Interviewer: The target is an HTH arsR-type domain-containing protein from Paracoccaceae: MKPSKTQERNAAFFNALSHRRRQMLCEILLKQGSNGLPYGALLYKSGLKTATLAHHLRFMDQGGILKRKQKGRETWISVDIAHLRNASIEFTQSVATV

The starting antibody Fv is: VH: EVQLVESGGGLVKPGGSLKLSCTASGFTISKYNMSWVRQTPEKRLEWVAFIEKDGDRTYYPDTVKGRFTISRDNAENTLYLQMSSLKSEDTAIYYCARNFFYIARYWGLGTTLTVSS VL: DIQMTQSPSSLSASLGGRVTITCKASQDVEIVLAWYQHKPGKGPRLLIHYGTLLGPGIPSRFSGSGSGRDYSFSISNLEPEDVATYYCLQWLPLPSFGAGTKLELK

Co-folded model of the target and the binder:
Amino acid sequence: MKPSKTQERNAAFFNALSHRRRQMLCEILLKQGSNGLPYGALLYKSGLKTATLAHHLRFMDQGGILKRKQKGRETWISVDIAHLRNASIEFTQSVATV
Amino acid sequence: EVQLVESGGGLVKPGGSLKLSCTASGFTISKYNMSWVRQTPEKRLEWVAFIEKDGDRTYYPDTVKGRFTISRDNAENTLYLQMSSLKSEDTAIYYCARNFFYIARYWGLGTTLTVSS
Amino acid sequence: DIQMTQSPSSLSASLGGRVTITCKASQDVEIVLAWYQHKPGKGPRLLIHYGTLLGPGIPSRFSGSGSGRDYSFSISNLEPEDVATYYCLQWLPLPSFGAGTKLELK
């Protein structure tokens, strides 16, 4: 039996938040609200090396919790708050039926 | 330690050409975006050239576009600014800088260009 | 191009005091803004970038604030070493500097 597409999306969502550095990045970005931060500002605030930040952002992208927007030469990173809320509620509702 | 040493400045007549050099030590220039910024006699700062670490894309303000060329020699750890069709308003102290992404973070001491008849 | 209007052009203040310098951009620069200190015979020194973030090794008596088009830079507890010219810089599309503010001590 193969996992459903929903199970695959849920696994990617939780994987996006399953590392302490991705929790830290999520918190930094949530404090910025809907605009997020320029990539360079996020890198500086995180204290991570460039490759390490890029690695963690890929996992967060795969979990669907980030938005990216180009403004000038900078890429702005923000949290997709709606998706974060919806995925969290869906899992909590499945637990509540027990 | 990060060091940037500019050289090649001097006196040039209008319409002339000059090539500035910036020798870097304490880091490898191919790993960083680099820029040239100048200070005019009026003490204004003006960005004049930028080169990306990846792919060596270059950018210029309209005031120097077509006349200035930024380049680098990674083997010599040296950044260049080739200037042509020089005008009196190009008279300035020229600084080499290592960027953090798109802004200059570490600067040299500068080299002076004077464009005068 | 984005024009930066920096005020004042010069100011004089007492040791231990506080000064504030402002920059107004001709368009929204969305915190893509830095502050530099420049002393004669030296290269500029990055103090603050992205509006509020202190550069490496920069003391916390330097601060930045603002959003949109309106940005402020402050120095508290002024020291003799703070005698310099200060510049704002935006780089939202392409870099442009303010005209500078010359700070002197009384």

Designer: All structures and binding outcomes here are computed predictions, not measurements.

Interviewer: With each chain numbered sequentially, the first trial is VL Y50V. Is it an upgrade or a downgrade for binding?

Designer: A large predicted downgrade. In CDR-L2, Y50 lies against target P38, G40, A41 and E74, and hydrogen-bonds to E74. The variant has no reliable pose, but valine probably lacks both the reach and the hydroxyl this site needs. The starting design remains the current lead.

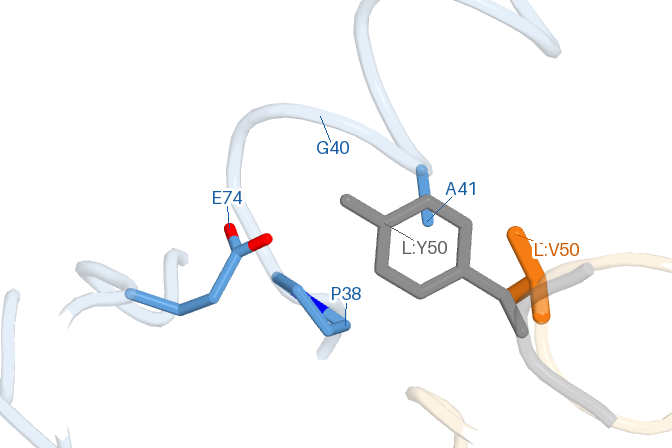
VL Y50V is overlaid on the earlier pose, with the old side chain gray, the new one orange, and target P38, G40, A41 and E74 blue. The close-ups each come from a single predicted structure, whose polar contacts are dashed; the text counts only contacts that most of the models share.

Interviewer: Does combining VH F101H with VL P93S and L94K damage binding?

Designer: It doesn't; predicted binding improves, and all three carry forward. In CDR-H3, H101 still meets target Y39 and G40 but leaves L43. In CDR-L3, position 93 still grazes target R73, while 94 loses its faint contact there. Elsewhere, VL I31, V32 and P56 gain contacts with target P38, E74 and Y44, respectively, while VH Y102 loses its E74 contact and its hydrogen bond to the R73 backbone. The interface may settle differently, but this trial cannot credit any one replacement.

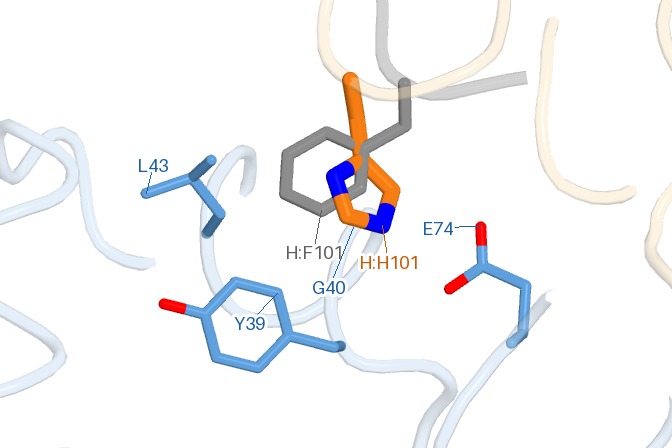
VH F101H is shown with target Y39, G40, L43 and E74.

Interviewer: Is VH Y102T with VL L92W better, worse or the same as the current lead?

Designer: Far worse, by prediction. VH Y102 rests against target R73, whereas threonine only brushes E74. VL W92 retains leucine's contacts with target K71 and G72 and its backbone hydrogen bond to R73. However, VL E30 stops nestling against K71, VL V32 leaves E74, and VL W91 loses its hydrogen bond to E74. Either replacement could be responsible, and neither is kept.

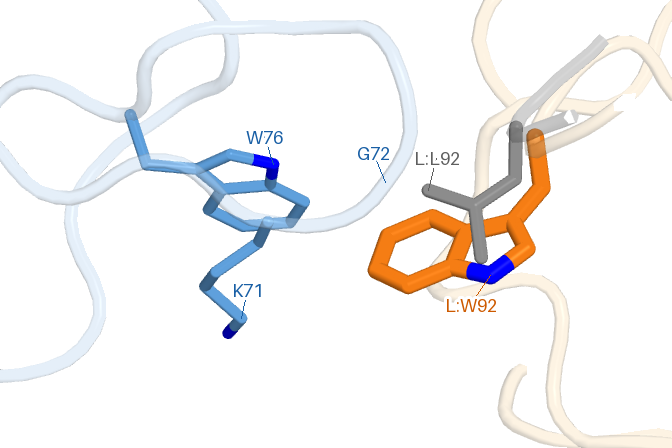
VL L92W is shown with target K71, G72 and W76.

Interviewer: So if I introduce VH K31D, VH F100Y and VL P95D, does binding go down?

Designer: No, it is predicted to hold about steady, so the current lead stays. VH position 31 has no lasting target contact either way. VH Y100 keeps target L43 and Y44 but loses G40, while VL D95 turns a glancing contact with target R73 into a salt bridge. Gain and loss may cancel.

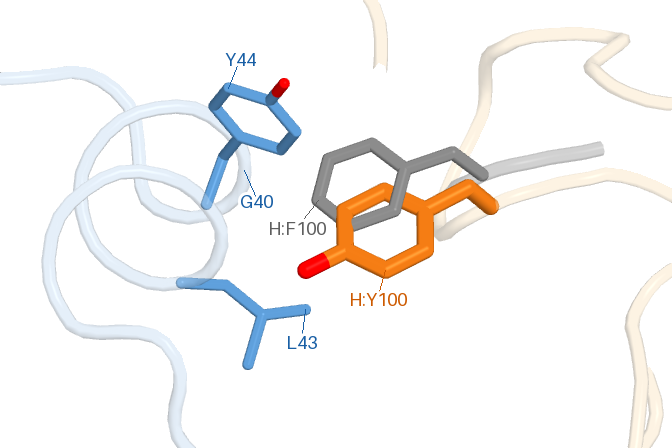
VH F100Y is shown with target G40, L43 and Y44.

Interviewer: I'm deciding whether to order the variant with VL Y50R and S93G. Does it bind better or worse?

Designer: Worse; predicted binding drops sharply, and both are discarded. No trustworthy pose emerges. Since S93 only skims target R73, I suspect the loss of Y50's broad contacts, though the pair doesn't isolate it.

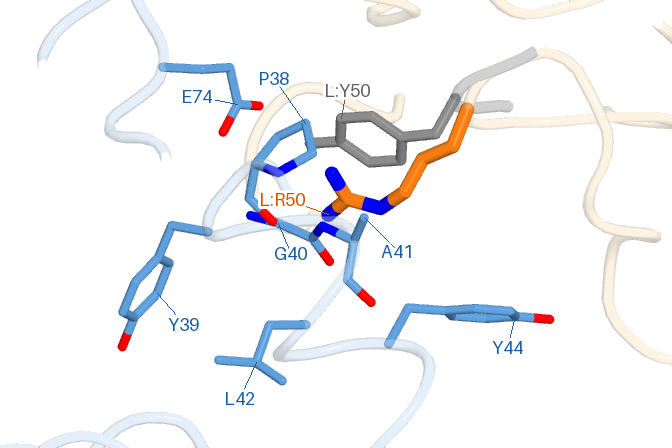
VL Y50R is overlaid on the earlier pose, with target residues including P38, G40, A41 and E74.

Interviewer: Do VL L53F and L54M make this binder stickier?

Designer: No, it is modelled as much less sticky, so both leucines stay. Position 53 still touches target A41, Y44 and K45, and the backbone at 54 still hydrogen-bonds to Y44. These unchanged contacts don't explain the drop.

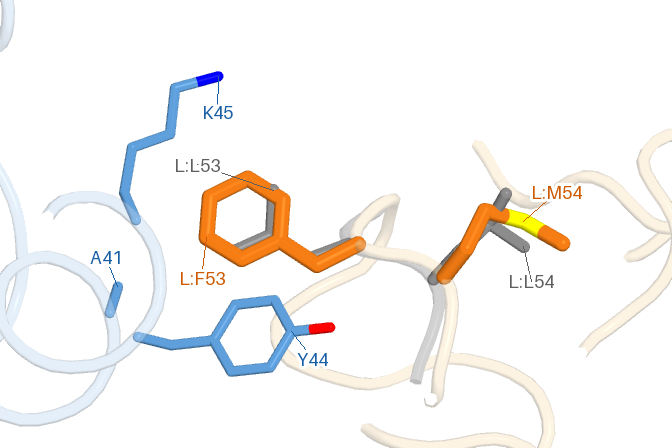
VL L53F and L54M are shown with target A41, Y44 and K45.

Interviewer: Is VH H101F with VL L54F and W91Y an upgrade or a downgrade?

Designer: A large predicted downgrade, so none is kept. VH F101 regains target L43, and VL F54 retains the backbone bond to Y44. VL Y91, however, loses tryptophan's hydrogen bond to target E74 and finds no stable partner. Although VH Y102 regains E74, VH F100 leaves Y44, VL I31 leaves P38 and VL V32 leaves E74. Losing the indole donor may matter, but the effects are entangled.

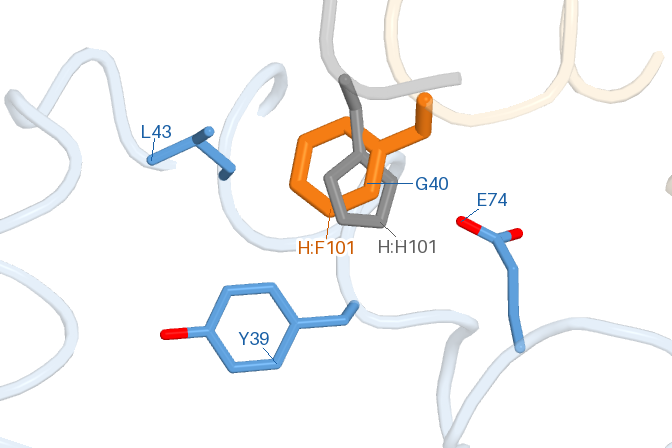
VH H101F is shown with target Y39, G40, L43 and E74.

Interviewer: Assess whether VL Y50R alone damages binding.

Designer: It does; predicted binding suffers badly even without VL S93G, so tyrosine stays. The variant cannot be placed reliably. Arginine could in principle pair with target E74, but its flexible, charged side chain is probably a poor substitute for a ring lying across P38, G40 and A41.

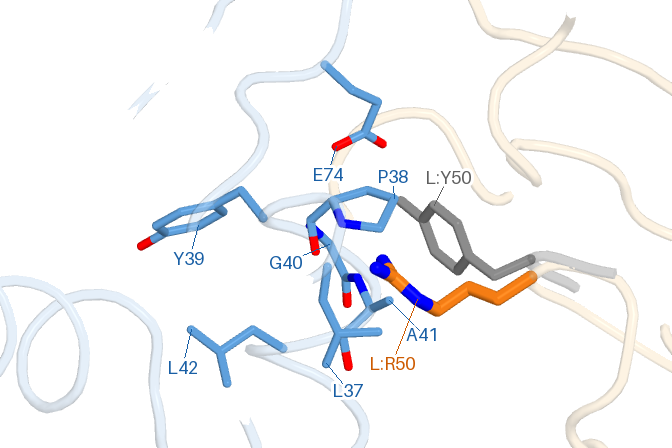
VL Y50R is overlaid on the earlier pose, with target residues including P38, Y39, G40, A41 and E74.

Interviewer: Is the variant with VL Y50V, L53P and P95S better, worse or the same?

Designer: Far worse in the predictions, with no dependable pose, and it is dropped. Y50V is already damaging alone in the starting design, so it may suffice here. Proline might also distort CDR-L2 where L53 meets the target helix. The effect of serine near target R73 can't be separated.

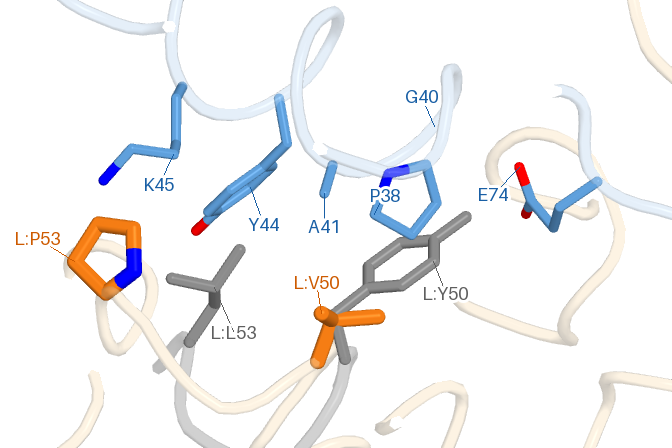
VL Y50V and L53P are overlaid on the earlier pose, with target P38, G40, A41, Y44, K45 and E74.

Interviewer: If I introduce VL P95N, does binding go down?

Designer: No, predicted binding goes up, and this becomes the current lead. Proline only grazes target R73, whereas asparagine hydrogen-bonds to it. A polar amide suits an arginine neighbour, and as this replacement comes alone, that bond is a plausible cause.

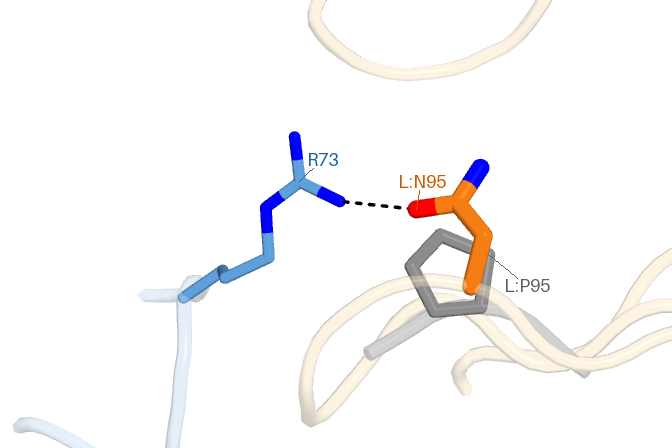
VL P95N is shown with target R73.

Interviewer: Suppose I order VH H101F by itself. Does it bind better or worse than the current lead?

Designer: Worse; computed binding drops, so histidine stays. Both rings touch target Y39 and G40, so the contacts offer no explanation. A smaller, polar ring may simply suit the surroundings better.

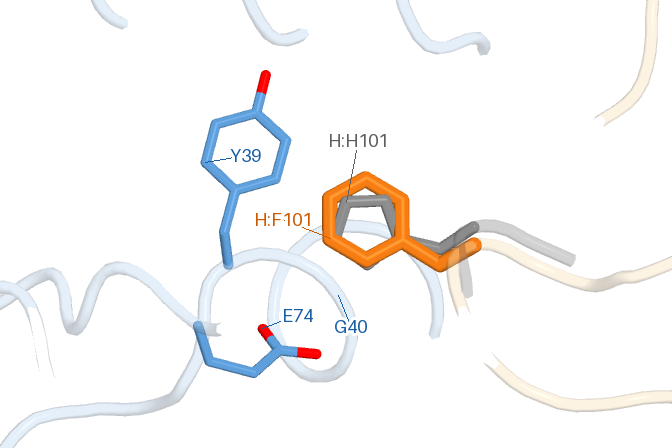
VH H101F is shown with target Y39, G40 and E74.

Interviewer: Does VL Y50H make the binder stickier?

Designer: No, it is predicted to be far less sticky and is set aside. No convincing pose appears. Histidine is aromatic and can hydrogen-bond, but may be too short to cover target P38, G40 and A41 while reaching E74 as tyrosine does.

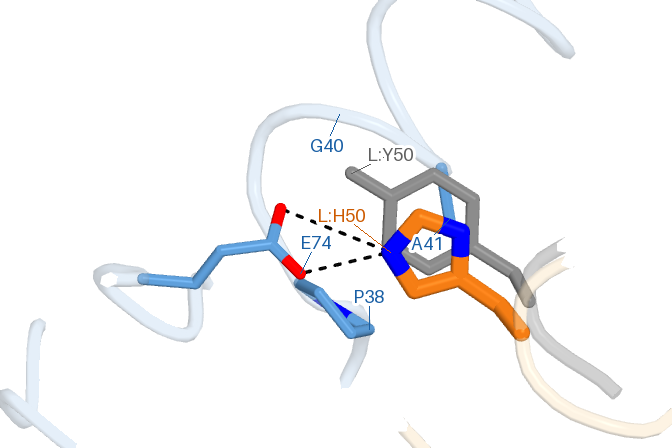
VL Y50H is overlaid on the earlier pose, with target P38, G40, A41 and E74.

Interviewer: Is VH K53D with VL L92Y an upgrade or a downgrade?

Designer: A predicted upgrade, and both join the current lead. In CDR-H2, D53 gives up lysine's faint contact with target T50. VL Y92, like leucine, lies against target K71 and G72 and bonds backbone to backbone with R73. The contacts don't reveal the cause. Tyrosine may fit more snugly, or less positive charge may suit this basic target.

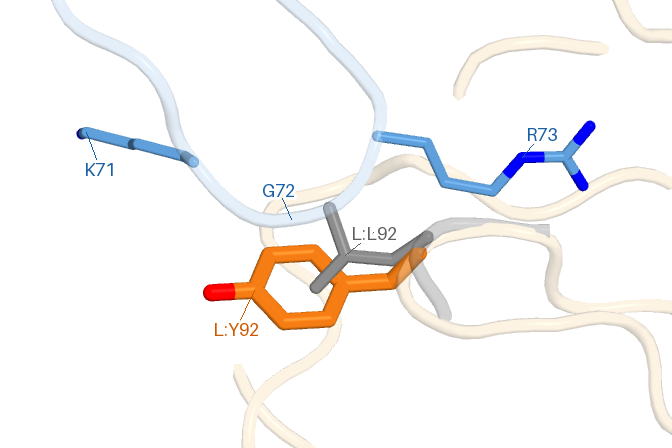
VL L92Y is shown with target K71, G72 and R73.

Interviewer: Does VH Y102N with VL L53T damage binding?

Designer: It does; modelled binding suffers greatly, and neither is kept. VH N102 still touches target R73 and adds a hydrogen bond to E74. VL T53 keeps target Y44 but loses A41 and K45. The new bond apparently cannot make up for shrinking these side chains, though their separate costs are unknown.

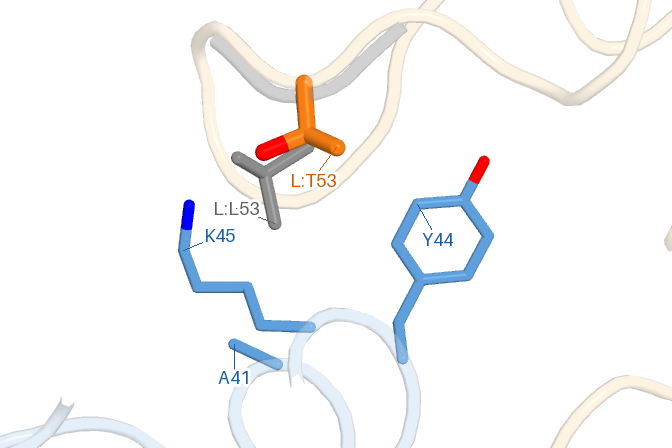
VL L53T is shown with target A41, Y44 and K45.

Interviewer: Are VL E30V and H49M together better, worse or the same as the current lead?

Designer: Worse, by prediction, so neither carries forward. In CDR-L1, V30 still meets target W76 but loses glutamate's contact and salt bridge with K71. Framework M49 touches target Y44 as histidine does, while VL L53 loses K45. The missing charge pair is a likely contributor, though it isn't isolated.

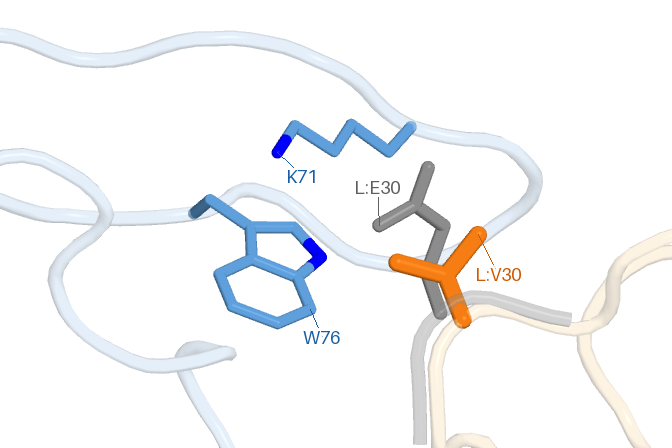
VL E30V is shown with target K71 and W76.

Interviewer: Which design is best overall?

Designer: The one carrying VH K53D and F101H with VL L92Y, P93S, L94K and P95N. It is predicted to bind far better than the start, with a confidently modelled interface: VH: EVQLVESGGGLVKPGGSLKLSCTASGFTISKYNMSWVRQTPEKRLEWVAFIEDDGDRTYYPDTVKGRFTISRDNAENTLYLQMSSLKSEDTAIYYCARNFHYIARYWGLGTTLTVSS VL: DIQMTQSPSSLSASLGGRVTITCKASQDVEIVLAWYQHKPGKGPRLLIHYGTLLGPGIPSRFSGSGSGRDYSFSISNLEPEDVATYYCLQWYSKNSFGAGTKLELK

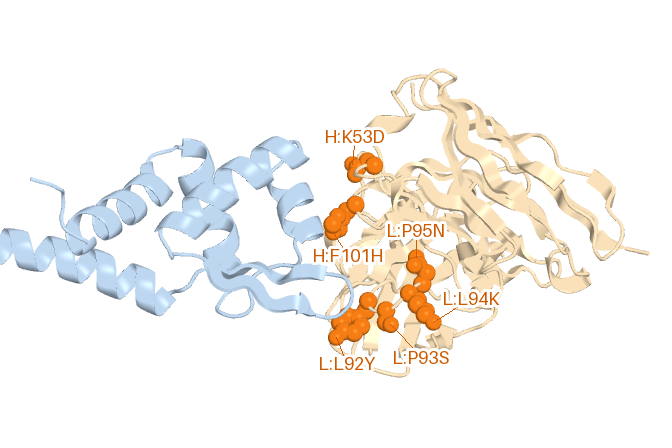
The final complex shows the target in pale blue and the binder in pale orange, with side chains that differ from the start as orange spheres.

Interviewer: What does this target want from a binder?

Designer: Along the target helix from Y39 to K45, the predictions favor aromatic and nonpolar cover. The clearest preference is tyrosine at VL 50, which also reaches target E74. VL L53 covers A41, Y44 and K45, and VH F100 meets L43 and Y44. VL H49, P56 and the L54 backbone also engage Y44.

From target K71 to W76, they favor well-placed polar partners: acidic VL E30 for K71, the VL N95 amide for R73, and VL W91 for E74. Histidine beats phenylalanine at VH 101 and also hydrogen-bonds to E74 in the final model. Tyrosines at VL 92 and VH 102 line this stretch, though neither is tested alone.

Above all, the predictions argue against valine, arginine or histidine at VL 50. They also disfavor the combinations that replace VL L53 or W91, shrink VH Y102, or remove the charge at VL 30, even where contacts survive or a new hydrogen bond appears.